Client: What is the target, and where is the binder meant to sit?

Consultant: It is an S1 motif domain-containing protein from Pseudonocardiaceae, possibly just one domain of it. The modelled site covers an N-terminal helix, the loop after it and a patch nearer the C-terminus. Every effect on binding here, like every structure, is computed rather than measured.

Client: The target sequence is: MSPTENWREFVVAHADGGVLDGVVTRVLPFGAFVEVAPGMEGLLPTVGGTGPFAAGAAVAVRLDKLDVQNRRFSLTLA

The starting binder, a nanobody, is: QVQLVESGGALVQPGGSLRLSCAASGFTVSNYVMRWYRQAPGKEREWVAGMLFGSDVTSYEDSVKGRFTISRDDARNTVYLQMNSLKPEDTAVYYCNVRIGRHYWGQGTQVTVSS

Computed backbone of the complex, before any changes:
């Protein structure tokens, strides 16, 4: 299955607010990248008072904003 | 009040085609992920096809890819499932679905593919 087809399948399955189990892959000053399925990574921004994440940490998230053009998405804490 | 009403189910021969309709009220279909599911006798309800809000992004269960097409008519607030090259294993009750806080389902429409 192509990367575009994988992205399409993933967002259709989850874009209506379901909870996803993710793992932090990379910590940034303003958030973290979180892998929510094989090859499916989104940005989880830091939101007021939320402490820094650690790579490898488990986190519950939901899809937030979708960038259909670039096949990317952001996340919010569940 | 959110409502979904499926129609278009029928008895058809293998290789035939049908178009199912899902008339929606109480919400605007283009603002939500719209999905089709089906349930065959003695089986769990399974996802068939979906369409992302605000775009033409679609996805399909493997066994229906290339045969089924989900589409939307925003003016009629209606979602369709075009089913081509139908097989006996496509026999099921077909349901339209939307999640707005919780899942909403229609009553379903029976599709039977038999000689």
């Amino acid at each position: 299955m192509s990367p575009t087809e994988n992205w399409r399948e993933f967002v259709v399955a989850h874009a209506d607010g379901g909870v996803l189990d993710g793992v932090v892959t990379r910590v940034l000053p303003f958030g973290a990248f979180v892998e929510v399925a094989p090859g499916m990574e989104g940005l989880l921004p830091t939101v007021g008072g939320t402490g820094p994440f650690a790579a490898g940490a488990a986190v519950a998230v939901r899809l937030d904003k979708l960038d259909v053009q670039n096949r990317r998405f952001s996340l919010t804490l569940a | 009040q959110v409502q979904l009403v499926e129609s278009g189910g029928a008895l058809v021969q293998p290789g035939g085609s049908l178009r199912l309709s899902c008339a929606a009220s109480g919400f605007t279909v283009s603002n939500y992920v719209m999905r089709w599911y089906r349930q065959a006798p003695g089986k769990e309800r399974e996802w068939v096809a979906g369409m992302l809000f605000g775009s033409d992004v679609t996805s399909y269960e493997d066994s229906v890819k290339g045969r089924f097409t989900i589409s939307r008519d925003d003016a009629r607030n209606t979602v369709y499932l075009q089913m081509n090259s139908l097989k006996p294993e496509d026999t099921a009750v077909y349901y339209c679905n939307v999640r707005i806080g919780r899942h909403y389902w229609g009553q379903g429409t029976q599709v039977t593919v038999s000689s």

Consultant: Numbering runs sequentially along each chain, not by an antibody scheme. Mutations are always in the binder, and each trial is compared with the incumbent, the best design so far.

Client: The first trial pairs p.Arg35Gly in CDR1 with p.Thr58Lys in CDR2. How does it fare?

Consultant: It comes out behind in the prediction. Arg35 forms a salt bridge with target Asp16 and hydrogen bonds to the backbone of target Val12 and Ala13, while Thr58 only grazes the target. The variant has no reliable pose. Glycine cannot supply those bonds, a plausible cost, though Lys58 may contribute.

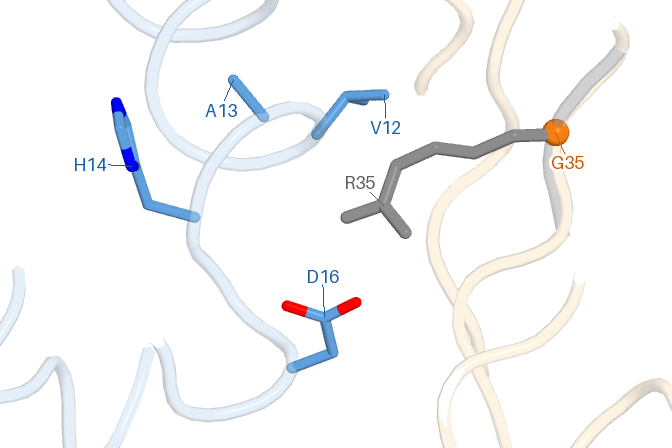
p.Arg35Gly overlaid on the earlier pose near target Val12, Ala13 and Asp16, with the old side chain gray, the new orange and the target blue. Only one of the repeated predictions is pictured each time, with dashes for its possible hydrogen bonds; the text goes by what most predictions agree on, which may be fewer bonds.

Client: What about p.Arg99Trp in CDR3?

Consultant: It is inferior by the score. Arg99 rests against target Asp16, though it also lies near the like-charged target Arg62. Tryptophan removes that repulsion, yet the binder cannot be placed with confidence. A flexible, positive side chain may suit the acidic neighbour better.

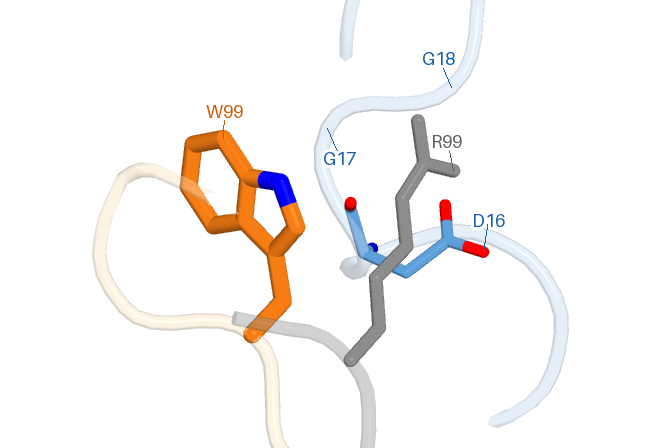
p.Arg99Trp beside target Asp16, Gly17 and Gly18.

Client: And p.Arg35Lys?

Consultant: This comes out ahead and becomes the incumbent. Lysine keeps the salt bridge to target Asp16, although arginine's backbone hydrogen bonds are absent from this model. Perhaps a slimmer side chain delivers the charge with less crowding.

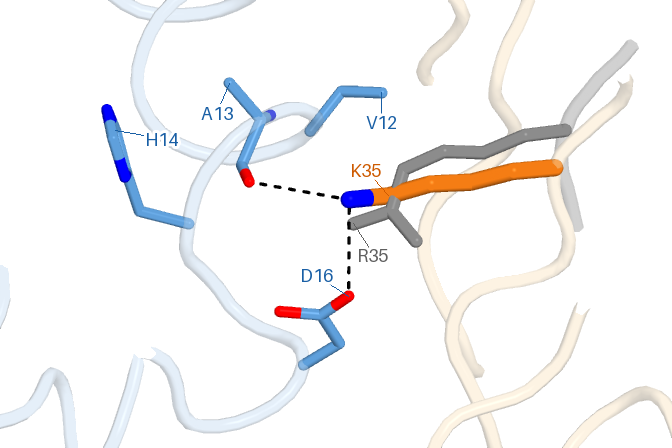
p.Arg35Lys near target Val12, Ala13 and Asp16.

Client: How about p.Val33Ile in CDR1 with p.Leu52Phe in CDR2?

Consultant: The pair is far inferior by the score. Val33 lies against target Ala15 and Asp16, and Leu52 against target Val11 and Leu66. Both replacements are hydrophobic but larger, and no trustworthy pose emerges. Either could overfill a snug contact.

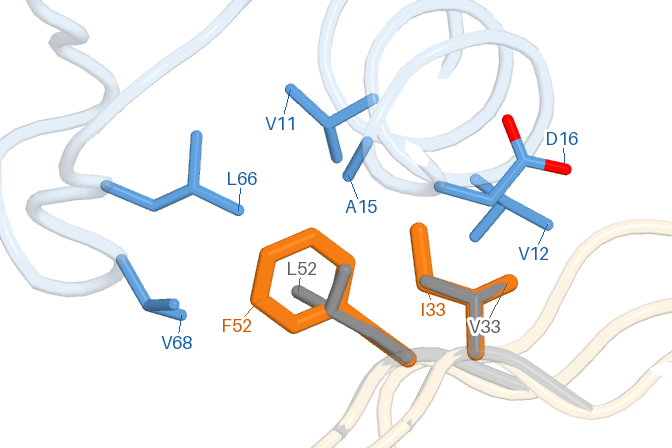
p.Val33Ile and p.Leu52Phe overlaid on the earlier pose near target Val11, Ala15, Asp16 and Leu66.

Client: What does p.Arg99His do?

Consultant: It falls far behind in the prediction. Arginine's contact with target Asp16 gives way to an uncertain placement. Histidine is shorter and mostly neutral, so it probably complements the aspartate less well.

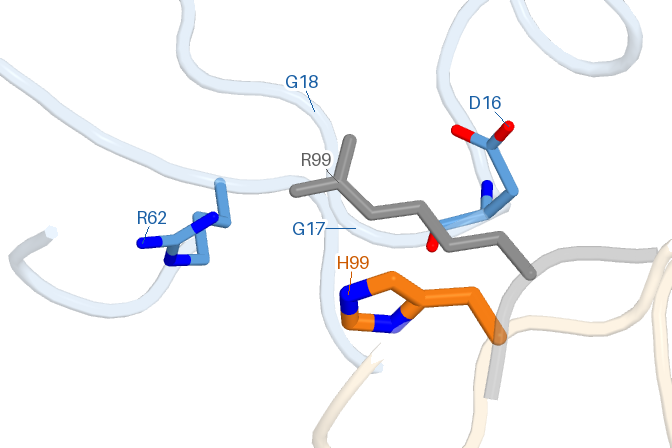
p.Arg99His near target Asp16, Gly17 and Arg62.

Client: Suppose p.Val33Tyr accompanies p.Ser59Asn, in CDR2?

Consultant: That design is far inferior. Val33 touches the target loop at Ala15 and Asp16, and Ser59 sits against target Val12. With both enlarged, the model finds no dependable arrangement. Crowding is plausible at either position.

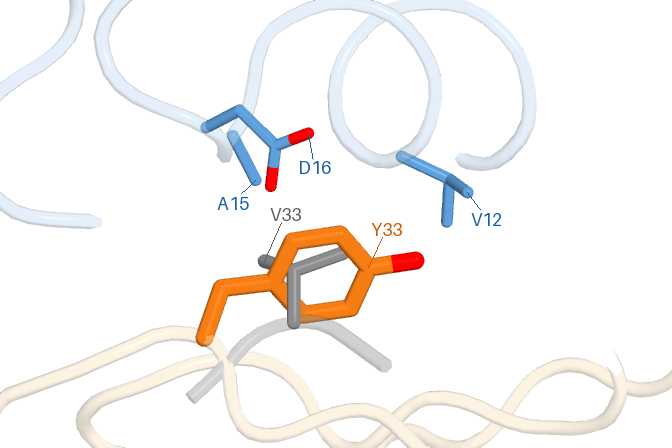
p.Val33Tyr beside target Val12, Ala15 and Asp16.

Client: And p.Ser59Tyr on its own?

Consultant: The prediction puts it far behind. Serine fits against Val12 on the target helix, whereas tyrosine yields no convincing pose. It keeps a hydroxyl but adds a ring, suggesting that space is limited.

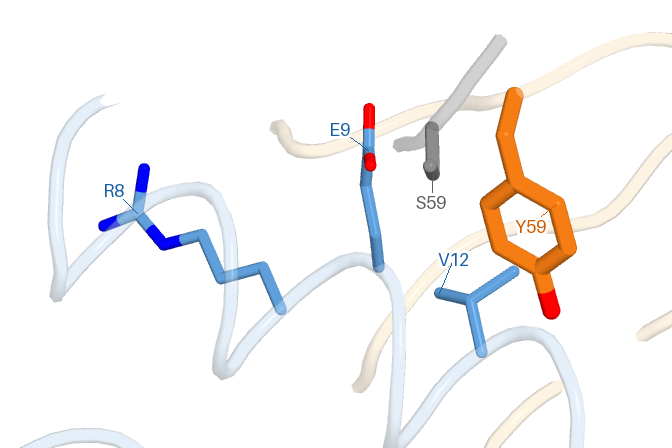
p.Ser59Tyr near target Arg8, Glu9 and Val12.

Client: What of p.Ser59Trp?

Consultant: By the score, it too is far inferior. Serine's contact with target Val12 is replaced by no reliable interface. The large indole presumably holds CDR2 away from the helix.

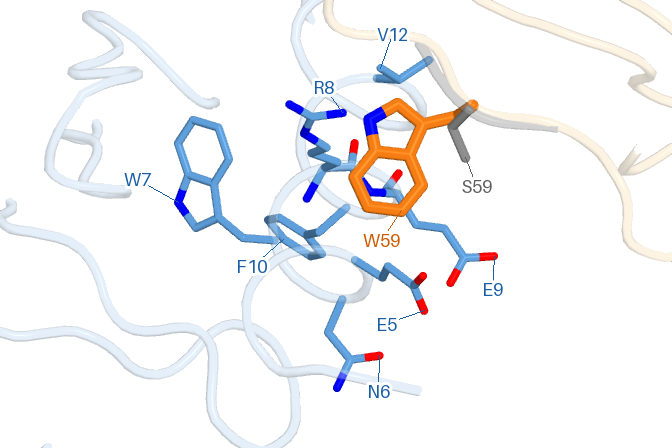
p.Ser59Trp overlaid on the earlier pose near target Glu5, Arg8, Glu9 and Val12.

Client: How do p.Val33Arg and p.Ser59Leu do together?

Consultant: They come out far behind. Arginine might in principle pair with target Asp16, which Val33 touches, and leucine might pack on target Val12 in place of Ser59. The pose is too uncertain to support either idea. Matching chemistry may be of little use without room for it.

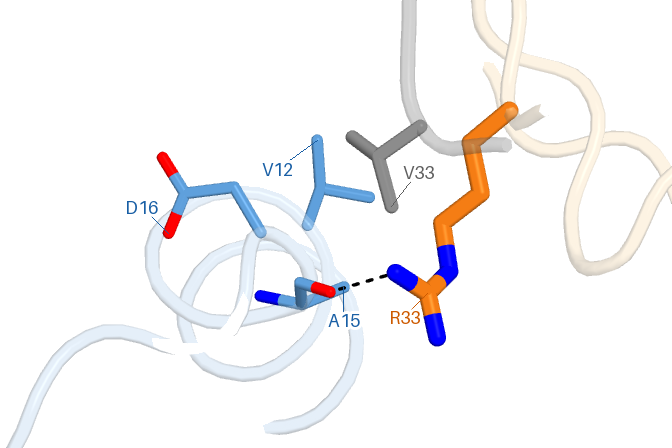
p.Val33Arg beside target Val12, Ala15 and Asp16.

Client: What happens with p.Val33Ala plus p.Arg99His?

Consultant: The result is far inferior by the score. Both original residues touch target Asp16, and the variant has no settled placement. Alanine offers less packing surface, but His99 alone already fares very poorly, so this says little about Ala33.

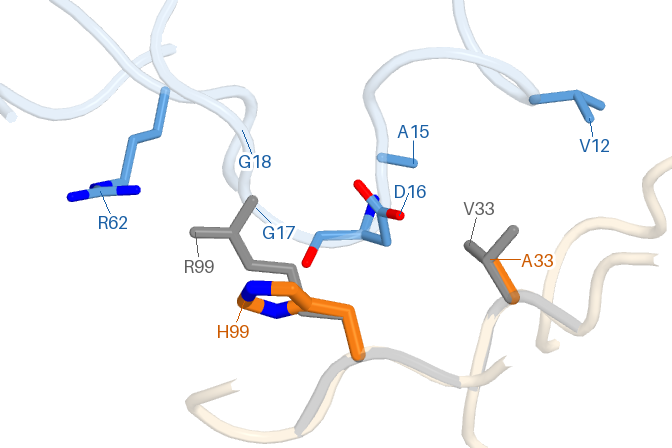
p.Val33Ala and p.Arg99His overlaid on the earlier pose near target Ala15, Asp16 and Arg62.

Client: And p.Val33Thr?

Consultant: It lands far behind in the prediction. Threonine has nearly valine's shape, with a hydroxyl replacing a methyl, yet the packing on target Ala15 and Asp16 gives way to an unreliable pose. Nonpolar character seems to matter here, since burying an unpartnered hydroxyl is costly.

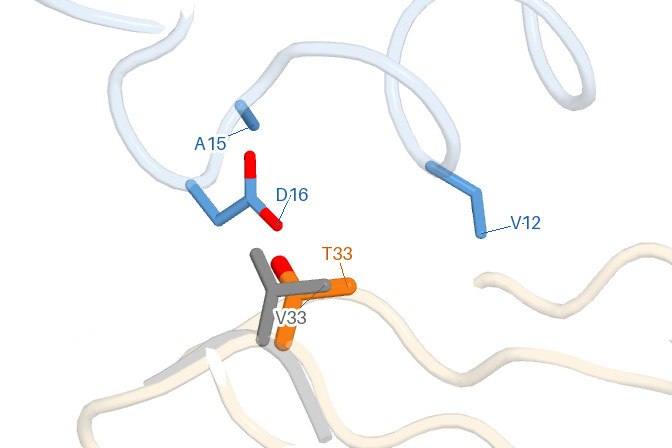
p.Val33Thr beside target Val12, Ala15 and Asp16.

Client: What about p.Ser30Arg in CDR1 with p.Gly54Asp in CDR2?

Consultant: The pair is superior by the score, and both mutations join Lys35 in the incumbent. Neither position touches the target consistently, before or after, so contacts do not explain the gain, and neither mutation can be credited alone.

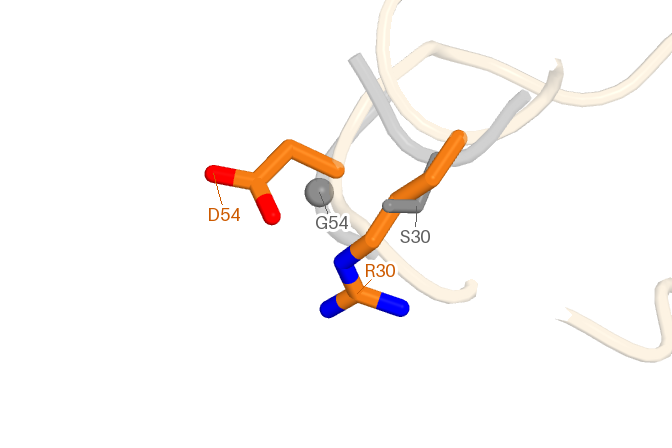
p.Ser30Arg and p.Gly54Asp, with no target residue close enough to be drawn.

Client: How does p.Lys35Tyr fare with p.Met51Tyr, in CDR2?

Consultant: That variant comes out behind. In the incumbent, Lys35 has its salt bridge to target Asp16 and now a hydrogen bond to the backbone of target Ala13. Tyr35 instead bonds to the backbone of target Val12, Ala15 and Asp16 and packs on the latter two. Position 51 only brushes target Val12 either way.

The pose also shifts. Leu52 trades target Leu66 for Arg8 and Val68, Val57 trades target Val68 for Glu9, and Val33 loses target Asp16. The new bonds apparently do not repay the lost charge pair and displaced packing, though either tyrosine could drive the shift.

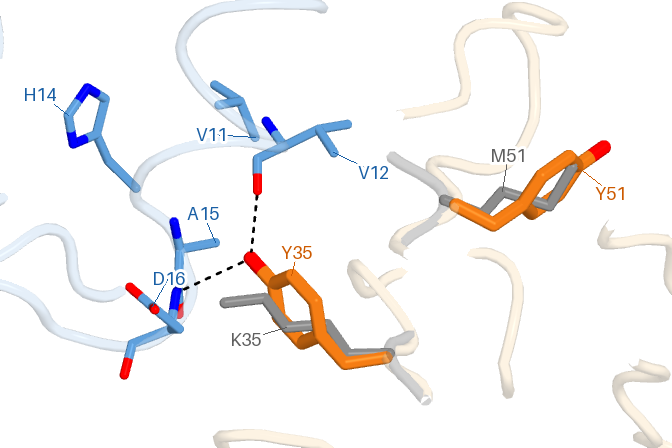
p.Lys35Tyr and p.Met51Tyr near target Val12, Ala15 and Asp16, with the old binder laid onto the new pose.

Client: And p.Gly50Phe with p.Leu52Phe, both in CDR2?

Consultant: They are far inferior by the score. Gly50 skims target Val12, while Leu52 nestles against target Val11 and Leu66. With the added rings, no credible pose appears. Slight contact at a glycine need not mean spare room, but Phe52 could equally be responsible.

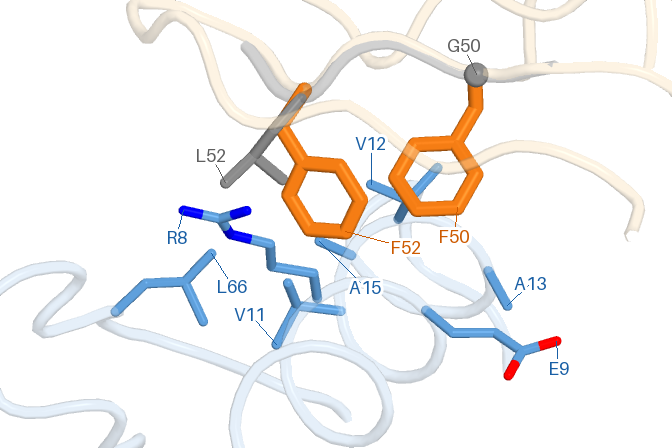
p.Gly50Phe and p.Leu52Phe overlaid on the earlier pose near target Val11, Val12 and Leu66.

Client: What does p.Arg99Gly give?

Consultant: A design far behind the incumbent. Arginine packs against target Asp16, whereas glycine makes no lasting target contact. Together with tryptophan and histidine, this suggests that arginine's reach and charge both help.

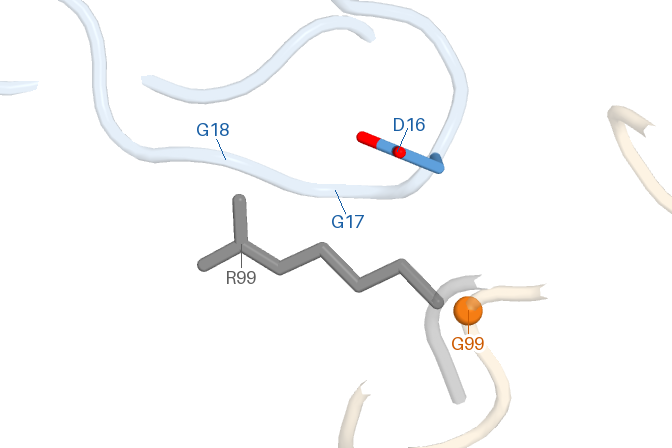
p.Arg99Gly near target Asp16, Gly17 and Gly18.

Client: How about p.Val33His with p.Lys35Tyr?

Consultant: The score rates it far inferior. Val33's packing and Lys35's salt bridge both involve target Asp16, and with rings at both positions the placement becomes uncertain. Disturbing two neighbours on the same target loop may be too much, but their shares cannot be separated.

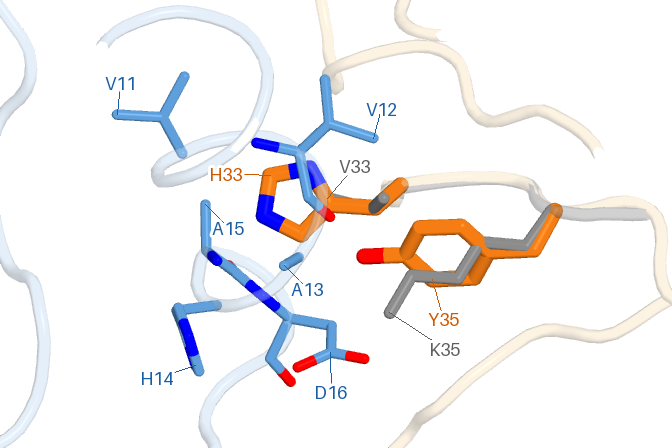
p.Val33His and p.Lys35Tyr overlaid on the earlier pose near target Ala13, Ala15 and Asp16.

Client: And p.Val57Gln with p.Thr58Phe in CDR2?

Consultant: This pair trails far behind in the prediction. Val57 packs on target Arg8 and Val68, and Thr58 lightly touches target Arg8 and Val12. The variant lacks a dependable pose. Glutamine may be too polar for that contact, or phenylalanine too bulky.

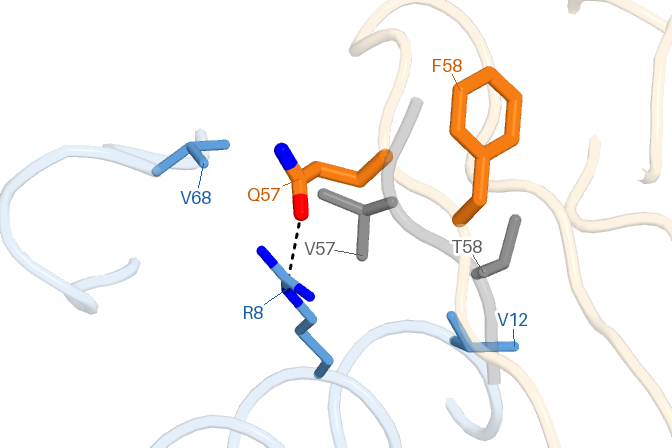
p.Val57Gln and p.Thr58Phe near target Arg8, Val12 and Val68.

Client: What follows from p.Leu52Thr plus p.Arg99Gly?

Consultant: It is far inferior by the score. Leu52's packing on target Val11 and Leu66 and Arg99's on target Asp16 give way to no reliable pose. Threonine is shorter and more polar than leucine, but Gly99 is very costly alone, so threonine's part is unclear.

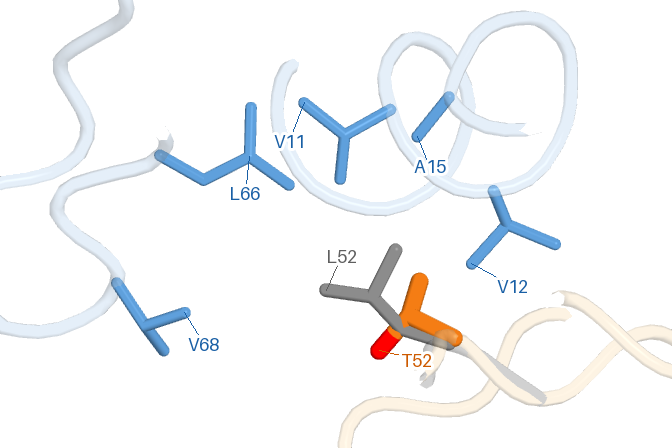
p.Leu52Thr overlaid on the earlier pose near target Val11, Leu66 and Val68.

Client: And p.Phe53Arg in CDR2?

Consultant: It comes out far ahead and becomes the incumbent. Phe53 packs on target Leu66 in the preceding design. Arginine keeps that contact and adds hydrogen bonds to the backbone of target Ala15 and Asp64, while Leu52 gains contact with target Val12. Arginine's hydrocarbon stem can probably stand in for the ring while its tip donates to backbone carbonyls, tying the target's loop and strand to the binder.

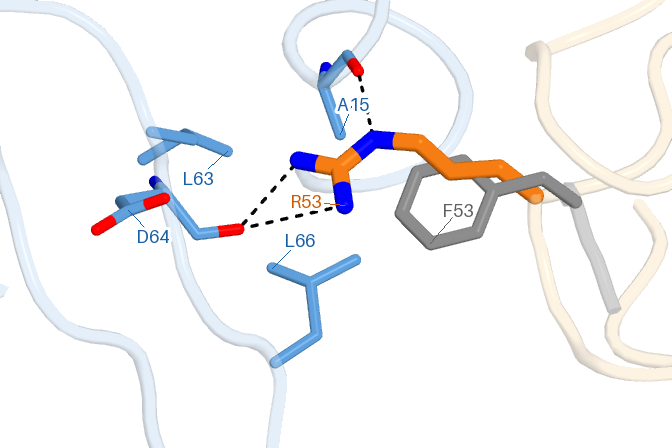
p.Phe53Arg among target Ala15, Asp64 and Leu66.

Client: Which design is best overall?

Consultant: The one carrying p.Ser30Arg, p.Arg35Lys, p.Phe53Arg and p.Gly54Asp. It is far superior to the start by the score, and its interface is predicted with confidence.

Its sequence is: QVQLVESGGALVQPGGSLRLSCAASGFTVRNYVMKWYRQAPGKEREWVAGMLRDSDVTSYEDSVKGRFTISRDDARNTVYLQMNSLKPEDTAVYYCNVRIGRHYWGQGTQVTVSS

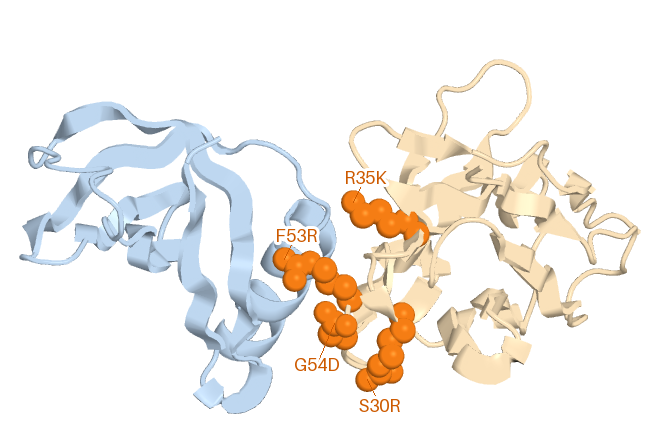
The whole final complex, with the target pale blue, the binder pale orange and the side chains that differ from the start as orange spheres.

Client: So what does this target want from a binder?

Consultant: The predictions favor surrounding target Asp16 with binder Lys35 for a salt bridge, Arg99 for a long, positive neighbour and Val33 for compact, nonpolar packing. At binder position 53 they favor arginine, which reaches the target backbone while still covering Leu66.

Against the target's Val11, Val12, Leu66 and Val68, the best model uses modest aliphatic side chains, binder Leu52 and Val57, although these are only ever mutated in pairs. Binder Ser59 stays small against the helix, and framework Lys65, never varied, pairs with target Glu5 and Glu9. Binder Arg30 and Asp54 are favored together, without an evident reason.

The predictions argue against large rings at binder position 59, a polar substitute for Val33 and replacing Arg99. Less directly, they discourage giving up the positive charge at 35 or adding bulk at 33, 50 and 52.